# Mutating a nanobody against a HicA family toxin

Let's begin with the surface this nanobody covered: a patch of loops and helices, plus a little strand, on a HicA family addiction module toxin from a Bacteroidales bacterium. The patch offered acidic side chains, aromatic rings and exposed backbone.

Target sequence: MKFKIKINEDTSFSDIRLELENLRAAPVTEIPLNHLRKIIEFLGASEVPASGSSVRFRHHILDDHPYYHGYFQIHKIHKGGDKDQIKKNDYSRILHPTLITIIELLEK

Starting nanobody: EVQLQASGGGLVQPGGSLRLSCAASGITGKIVMMSWYRQAPGKQREVVATIVGARNKTYQDSVEGRFTISRDMAKNTVYLQMNSLKPEDTAVYFCNALVGGYNQESYWGQGTQVTVSS

Predicted complex (target, then binder):
């Protein structure tokens, strides 16, 4: 899995949008969870307690959103330690559109 | 406890400039977003500008091109440079900081009055 950007205080939303599309277009079946965490936390979300294979996040910008109600989550594939993965299809179907929505709300 | 101290308001003629500052203290988590809001008499408080990280800046349409938000990351301070001020910019300006964590909390500064009048 190739990561096109380093995420830091100088990262732009344009950089994030490009990386989100690169991940969606990548010819892979799984995406490292920790890379997605870096993007999610850069956008202002905080990881919150969840059960089982669920990975759950809180974002204040989503509080009044009729679908999200301040939260979103995705299931991980347990690999142990910092090697957990997200199915590419679940990223594309669930996480990608969620993160684009957050960027659009932050830009308003 | 996080405390935000806003300053830099004043009386200025149309076309003039002001620079607002808001220093955050008591930081116990990561500040994920900082914003400037304003409230004119008889109106609802509205967002004016927002910054995420150091470079991701968003502005209300009516101020874009005239106002610039910026941060000093080392000082936990947000600024609003206001140029080409108009009478309709007259308001109390408030800073806000969103601090990350399980129960994300936003904190408000005390307002600083900006008055644009001949």
């Amino acid at each position: 899995m190739k990561f096109k950007i380093k995420i830091n205080e100088d990262t732009s939303f344009s950089d994030i949008r490009l990386e989100l599309e690169n991940l969606r277009a990548a010819p892979v079946t799984e995406i490292p969870l920790n890379h997605l965490r870096k993007i999610i936390e850069f956008l202002g979300a905080s990881e919150v307690p969840a059960s089982g294979s669920s990975v759950r996040f809180r974002h204040h910008i989503l509080d009044d959103h009729p679908y999200y109600h301040g939260y979103f989550q995705i299931h991980k594939i347990h690999k142990g330690g910092d090697k957990d993965q997200i199915k590419k299809n679940d990223y594309s179907r669930i996480l990608h559109p969620t993160l684009i929505t957050i960027i659009e709300l932050l830009e308003k | 406890e996080v405390q935000l101290q806003a300053s830099g308001g004043g009386l200025v003629q149309p076309g003039g400039s002001l620079r607002l500052s808001c220093a955050a203290s008591g930081i116990t988590g990561k500040i994920v977003m900082m914003s400037w809001y304003r409230q004119a008499p008889g109106k609802q408080r509205e967002v004016v500008a927002t910054i995420v990280g150091a470079r991701n800046k968003t502005y209300q349409d009516s101020v874009e091109g005239r106002f610039t938000i910026s941060r000093d990351m080392a000082k936990n301070t947000v600024y609003l440079q206001m140029n080409s001020l108009k009478p309709e910019d007259t308001a109390v300006y408030f800073c806000n900081a969103l601090v990350g964590g399980y129960n994300q909390e936003s904190y408000w500064g005390q307002g600083t009055q900006v008055t644009v009048s001949s």

The structures were computed rather than measured, so take every effect on binding as a prediction. Numbering runs sequentially along each chain, without an antibody scheme. Each trial mutated the best design so far, and the mutated residues always belonged to the nanobody.

## Trial 1: Tyrosine in place of Asn56, glutamine in place of Leu98

In CDR2, Asn56 hydrogen-bonded to the backbone of target Thr11 and Phe13 and lay against Ser12 and Phe13. In CDR3, Leu98 rested on target His60.

Together, the mutations were predicted to weaken binding. No reliable pose emerged, though I suspect a tyrosine ring could not reproduce the small amide's close backbone bonds.

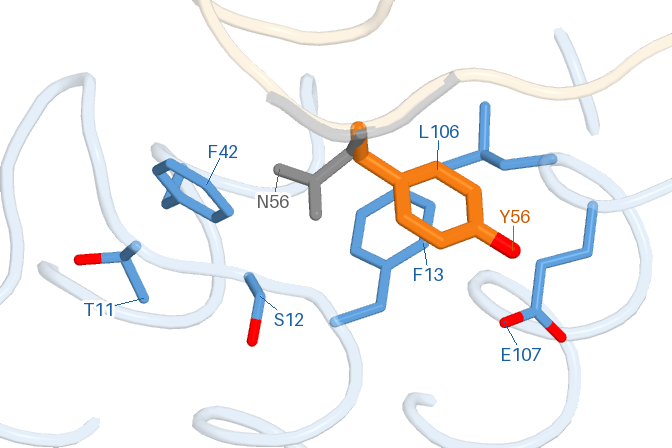
Tyrosine in place of Asn56, overlaid on the earlier pose near target Thr11, Ser12 and Phe13, with the old side chain gray, the new one orange and target residues blue. The close-ups each come from a single predicted structure, whose polar contacts are dashed; the text counts only contacts that most of the models share.

## Trial 2: Threonine in place of Val32, glutamine in place of Arg55, aspartate in place of Tyr102

Val32, in CDR1, touched target Gly44. Arg55, in CDR2, formed a salt bridge with target Asp10, while Tyr102, in CDR3, covered target Val48 and Pro49.

Predicted binding weakened, and the complex was too uncertain to inspect. Removing a positive charge and adding a negative one may have suited this acidic surface poorly.

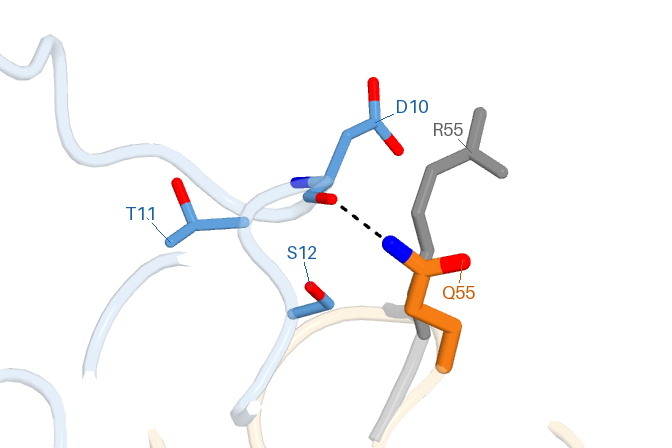
Glutamine in place of Arg55, with target Asp10, Thr11 and Ser12.

## Trial 3: Proline in place of Gly53, serine in place of Gly101

Gly53, in CDR2, only grazed target Glu9. Gly101, in CDR3, used its backbone to hydrogen-bond with target Ser46.

This pair was predicted to weaken binding and left the docking unresolved. Glycine allows backbone shapes that other residues resist, so either replacement might have distorted its loop.

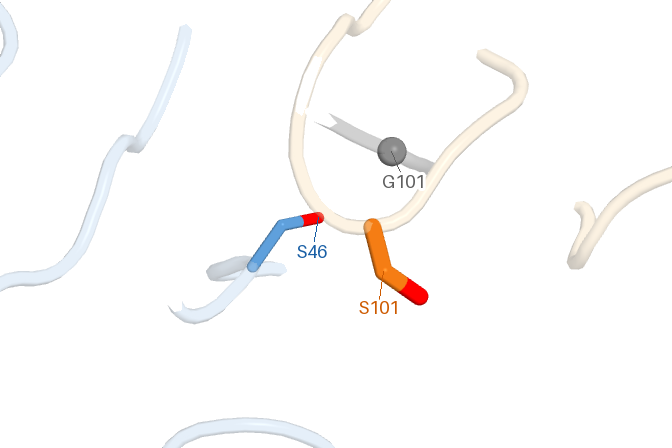
Serine in place of Gly101, overlaid on the earlier pose beside target Ser46.

## Trial 4: Asparagine in place of Val32, lysine in place of Arg55

Here again were the valine against target Gly44 and the arginine paired with target Asp10.

Predicted binding stayed about the same, so we kept the starting design. Asn32 hydrogen-bonded to the backbone of target Glu41, while Lys55 touched Asp10 without a salt bridge. Elsewhere, the nanobody's Val52 reached target Phe42 and its Asn103 made a backbone bond with target Glu47. However, Leu98 shifted from target His60 to Gly44, and the nanobody's Gln104 lost its bonds to the backbone of both. Gains and losses apparently cancelled.

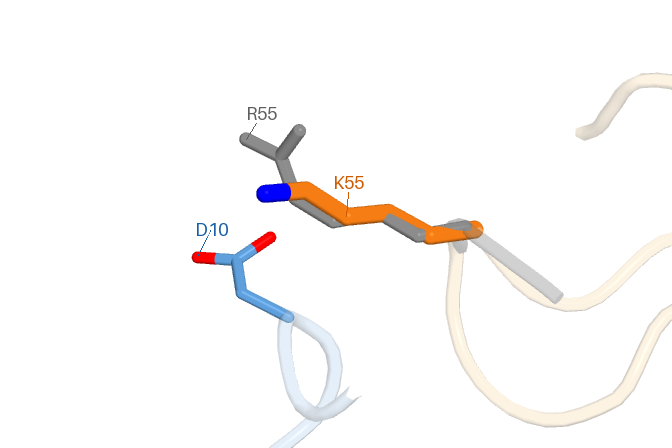
Lysine in place of Arg55, beside target Asp10.

## Trial 5: Asparagine in place of Arg55, asparagine in place of Leu98, valine in place of Gly101

These mutations covered the salt bridge to target Asp10, the packing on His60 and the backbone bond to Ser46.

The combination was predicted to weaken binding. With no trustworthy pose, I can only suggest the lost charge or a crowded CDR3 turn as causes.

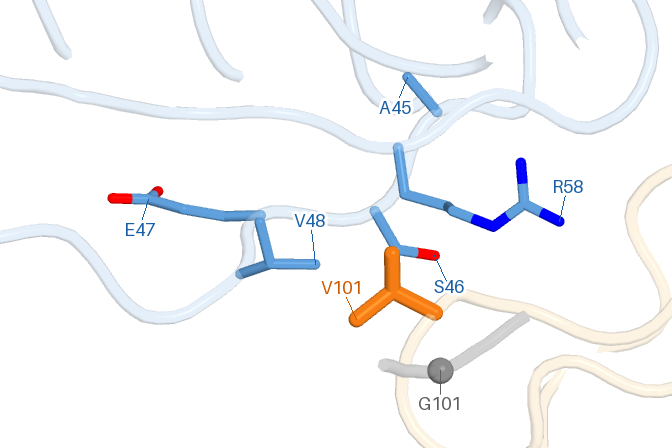
Valine in place of Gly101, overlaid on the earlier pose near target Ser46, Val48 and Arg58.

## Trial 6: Tryptophan in place of Arg55, threonine in place of Asn56, isoleucine in place of Leu98

Arg55 and Asn56 held the target loop and helix running from Asp10 to Phe13, and Leu98 leaned on target His60.

Weaker binding was predicted, without a dependable structure. Tryptophan carries no charge and threonine is shorter than asparagine, so CDR2 may have lost its polar grip.

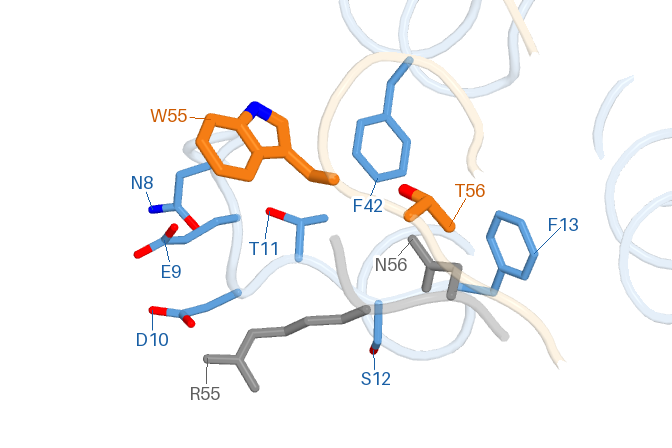
Threonine in place of Asn56 and tryptophan in place of Arg55, with target Asn8 through Phe13.

## Trial 7: Arginine in place of Gly53

Having no side chain, Gly53 made only glancing contact with target Glu9.

This mutation was predicted to strengthen binding, and the variant became the best design so far. Arg53 formed a salt bridge with target Glu9, packed against Glu9 and Phe42, and hydrogen-bonded to the backbone of Glu41 and Phe42. The neighboring Val52 also gained contact with target Leu106.

Because the arginine came alone, we can credit it. Its long stem probably filled unused space, while its charged tip donated hydrogen bonds to the surrounding oxygens.

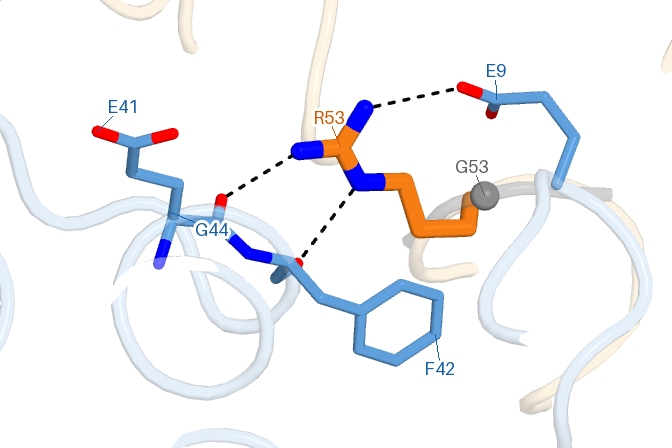
Arginine in place of Gly53, with target Glu9, Glu41, Phe42 and Gly44.

## Trial 8: Lysine in place of Arg53, tyrosine in place of Gln104

Arg53 linked target Glu9 with Glu41 and Phe42. Gln104, in CDR3, hydrogen-bonded to the backbone of target Gly44 and His60.

The pair was predicted to weaken binding sharply, and no credible pose remained. Lysine keeps the charge but lacks arginine's broad bonding tip, and tyrosine lacks glutamine's amide. Either could have been responsible.

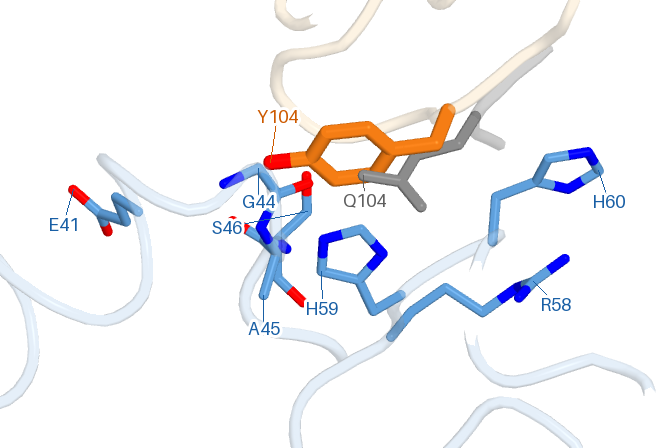
Tyrosine in place of Gln104, overlaid on the earlier pose near target Gly44, Arg58 and His60.

## Trial 9: Aspartate in place of Leu98, proline in place of Tyr102

Leu98 sat against target His60, and Tyr102 lay over target Val48 and Pro49.

The two were predicted to strengthen binding, and we carried both forward with Arg53. Asp98 hydrogen-bonded to His60, while Pro102 merely brushed target Ser46, Val48 and Arg58. So the tyrosine's packing seemed dispensable. The new bond may have helped, or proline may have stiffened the loop; the trial could not separate them.

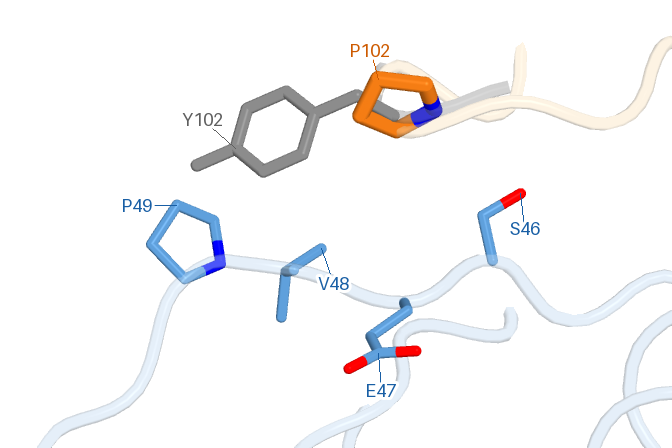
Proline in place of Tyr102, with target Ser46, Glu47, Val48 and Pro49.

## Trial 10: Threonine in place of Val52, valine in place of Arg55, asparagine in place of Gln104

Val52 packed against target Phe13 and Leu106, and Arg55 now simply rested on Asp10. Gln104 bonded to target Ser46 and the backbone of Gly44 and His60, and lay against Arg58 and His60.

Predicted binding weakened greatly, with no settled arrangement. Threonine may have been too polar for its hydrophobic neighbors, or asparagine too short to reach the backbone.

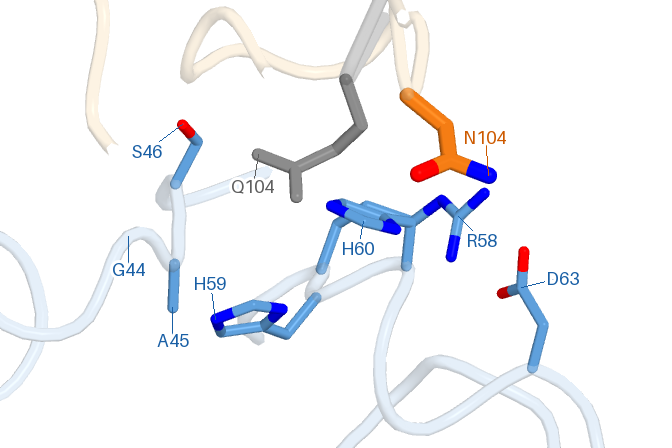
Asparagine in place of Gln104, overlaid on the earlier pose near target Gly44, Ser46 and His60.

## Trial 11: Lysine in place of Arg55, threonine in place of Asp98, threonine in place of Asn103

Arg55 touched target Asp10, Asp98 bonded to target His60, and Asn103, in CDR3, had no lasting target contact.

This set was predicted to strengthen binding, so all three joined the best design so far. Lys55 stayed against Asp10, Thr98 packed on His60, and Thr103 skimmed target Arg58. Gln104 gave up its bond to target Ser46 and gained another to His60. These modest shifts did not clearly explain the gain, but they suggested that aspartate's hydrogen bond was not essential.

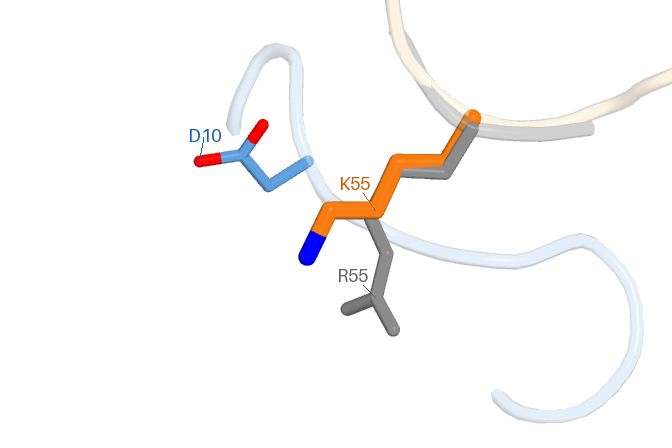
Lysine in place of Arg55, next to target Asp10.

## Trial 12: Lysine in place of Ala54, asparagine in place of Thr58

Both positions lay in CDR2. Ala54 packed on target Glu9 and shared a backbone hydrogen bond with it. Thr58 bonded to the backbone of target Glu107 and touched Glu107 and Lys108.

Binding was predicted to weaken substantially. Yet Lys54 kept alanine's contacts and added a salt bridge to target Asp10, and Gln104 regained its bond to Ser46. Meanwhile, Asn58 bonded to the backbone of target Leu106 instead and lost Lys108, and Arg53 stopped packing on Glu9. Perhaps the new salt bridge could not repay those disturbances.

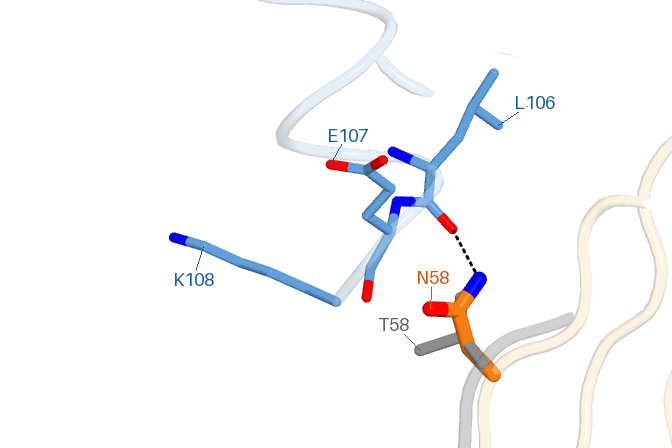
Asparagine in place of Thr58, with target Leu106, Glu107 and Lys108.

## Trial 13: Tyrosine in place of Asn56, isoleucine in place of Thr58

Both original side chains bonded to target backbone, Asn56 at Thr11 and Phe13, and Thr58 at Glu107.

The prediction was for much weaker binding, and the nanobody could not be placed reliably. Isoleucine has no hydroxyl and tyrosine is bulky, so both attachments may have gone.

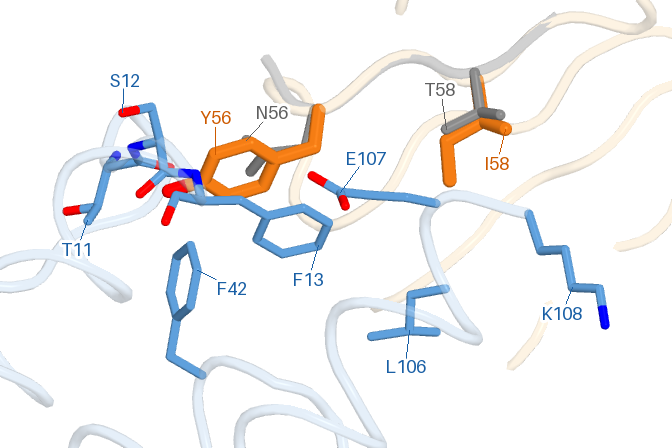
Tyrosine in place of Asn56 and isoleucine in place of Thr58, overlaid on the earlier pose near target Phe13 and Glu107.

## Trial 14: Isoleucine in place of Val32, alanine in place of Thr58, isoleucine in place of Gln104

Val32 touched target Gly44, Thr58 bonded to the Glu107 backbone, and Gln104 bridged Gly44 and His60.

These mutations were predicted to weaken binding severely. The pose was uncertain, but neither alanine nor isoleucine can make side-chain hydrogen bonds, which offered a plausible reason.

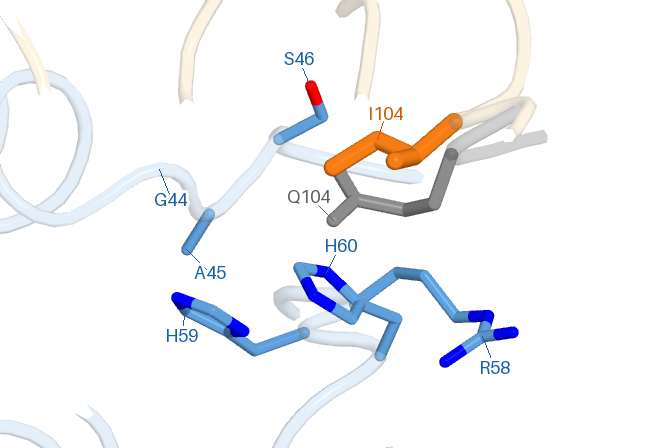
Isoleucine in place of Gln104, overlaid on the earlier pose near target Gly44, Arg58 and His60.

## Trial 15: Arginine in place of Asn56, tyrosine in place of Thr58, phenylalanine in place of Thr98

The original residues sat against target Phe13, Glu107 and His60, respectively.

Predicted binding fell steeply, leaving no convincing complex. Every replacement was much larger, so crowding may have held the surfaces apart.

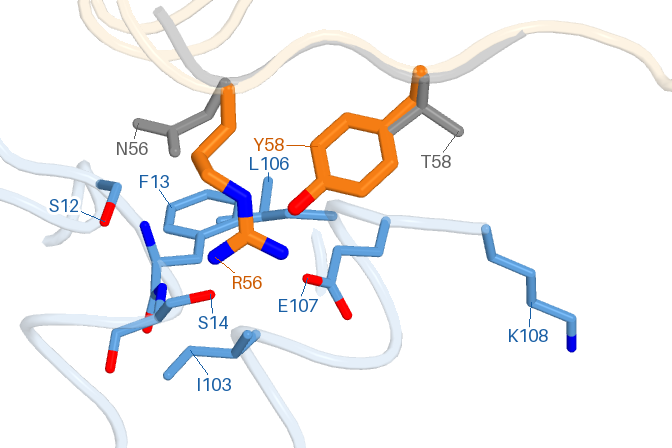
Arginine in place of Asn56 and tyrosine in place of Thr58, overlaid on the earlier pose near target Phe13, Leu106 and Glu107.

## Trial 16: Methionine in place of Lys55, leucine in place of Gly101, arginine in place of Pro102

Lys55 rested on target Asp10. Gly101 and Pro102 lightly touched target Ser46, with the proline also near Val48 and Arg58.

The trio was predicted to weaken binding markedly and gave no clear pose. The lost charge at position 55 or a reshaped CDR3 might have been the cause.

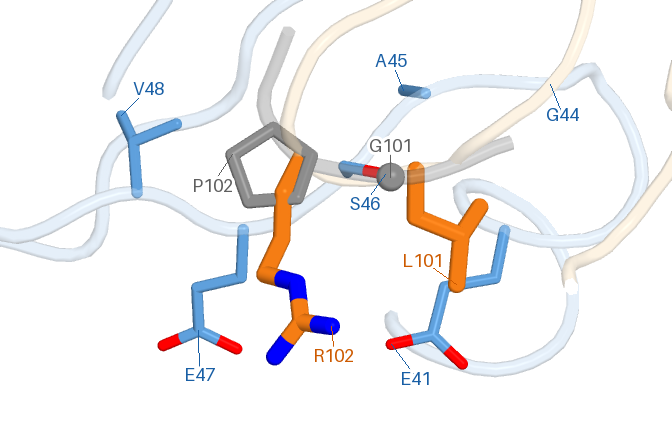
Arginine in place of Pro102 and leucine in place of Gly101, with target Ser46, Glu47 and Val48.

## What this target wants from a binder

The overall best design came from trial 11, carrying Arg53, Lys55, Thr98, Pro102 and Thr103. It was predicted to bind far more strongly than the start, with moderate confidence in its interface.

Final nanobody: EVQLQASGGGLVQPGGSLRLSCAASGITGKIVMMSWYRQAPGKQREVVATIVRAKNKTYQDSVEGRFTISRDMAKNTVYLQMNSLKPEDTAVYFCNATVGGPTQESYWGQGTQVTVSS

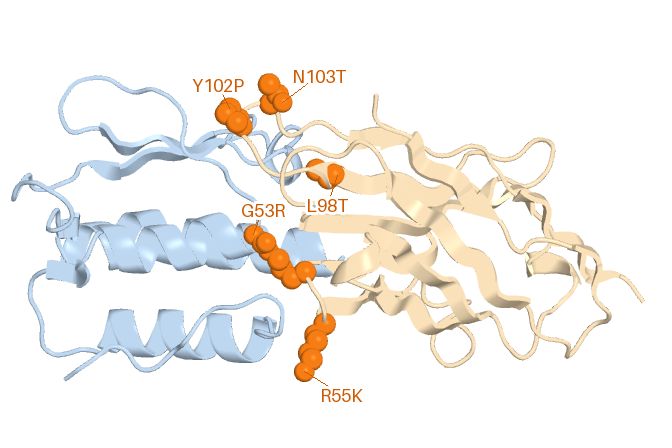
The final complex, with the target pale blue, the nanobody pale orange and side chains that differ from the start as orange spheres.

So what did the predictions favor? Most clearly, they favored arginine at nanobody position 53, joining target Glu9 to the backbone of Glu41 and Phe42. They also favored keeping the amides and hydroxyl that bonded to target backbone: Asn56 at Thr11 and Phe13, Thr58 at Glu107, and Gln104 at Gly44 and His60.

Around those, the favored design kept hydrophobic Val52 against target Phe13 and Leu106, small Ala54 against Glu9, and a positive side chain at 55 beside Asp10. Val32 and the framework's Met73 added packing on target Gly44 and Glu9, respectively. In CDR3, threonine at 98 beside target His60 and glycine followed by proline at 101 and 102 fared well, though position 98 also accepted leucine and aspartate.

The predictions argued against bulky, shortened or nonpolar replacements at 56, 58 and 104, neutral residues at 55, and side chains at 101. Those mutations always came in combinations, so treat each individual warning as tentative.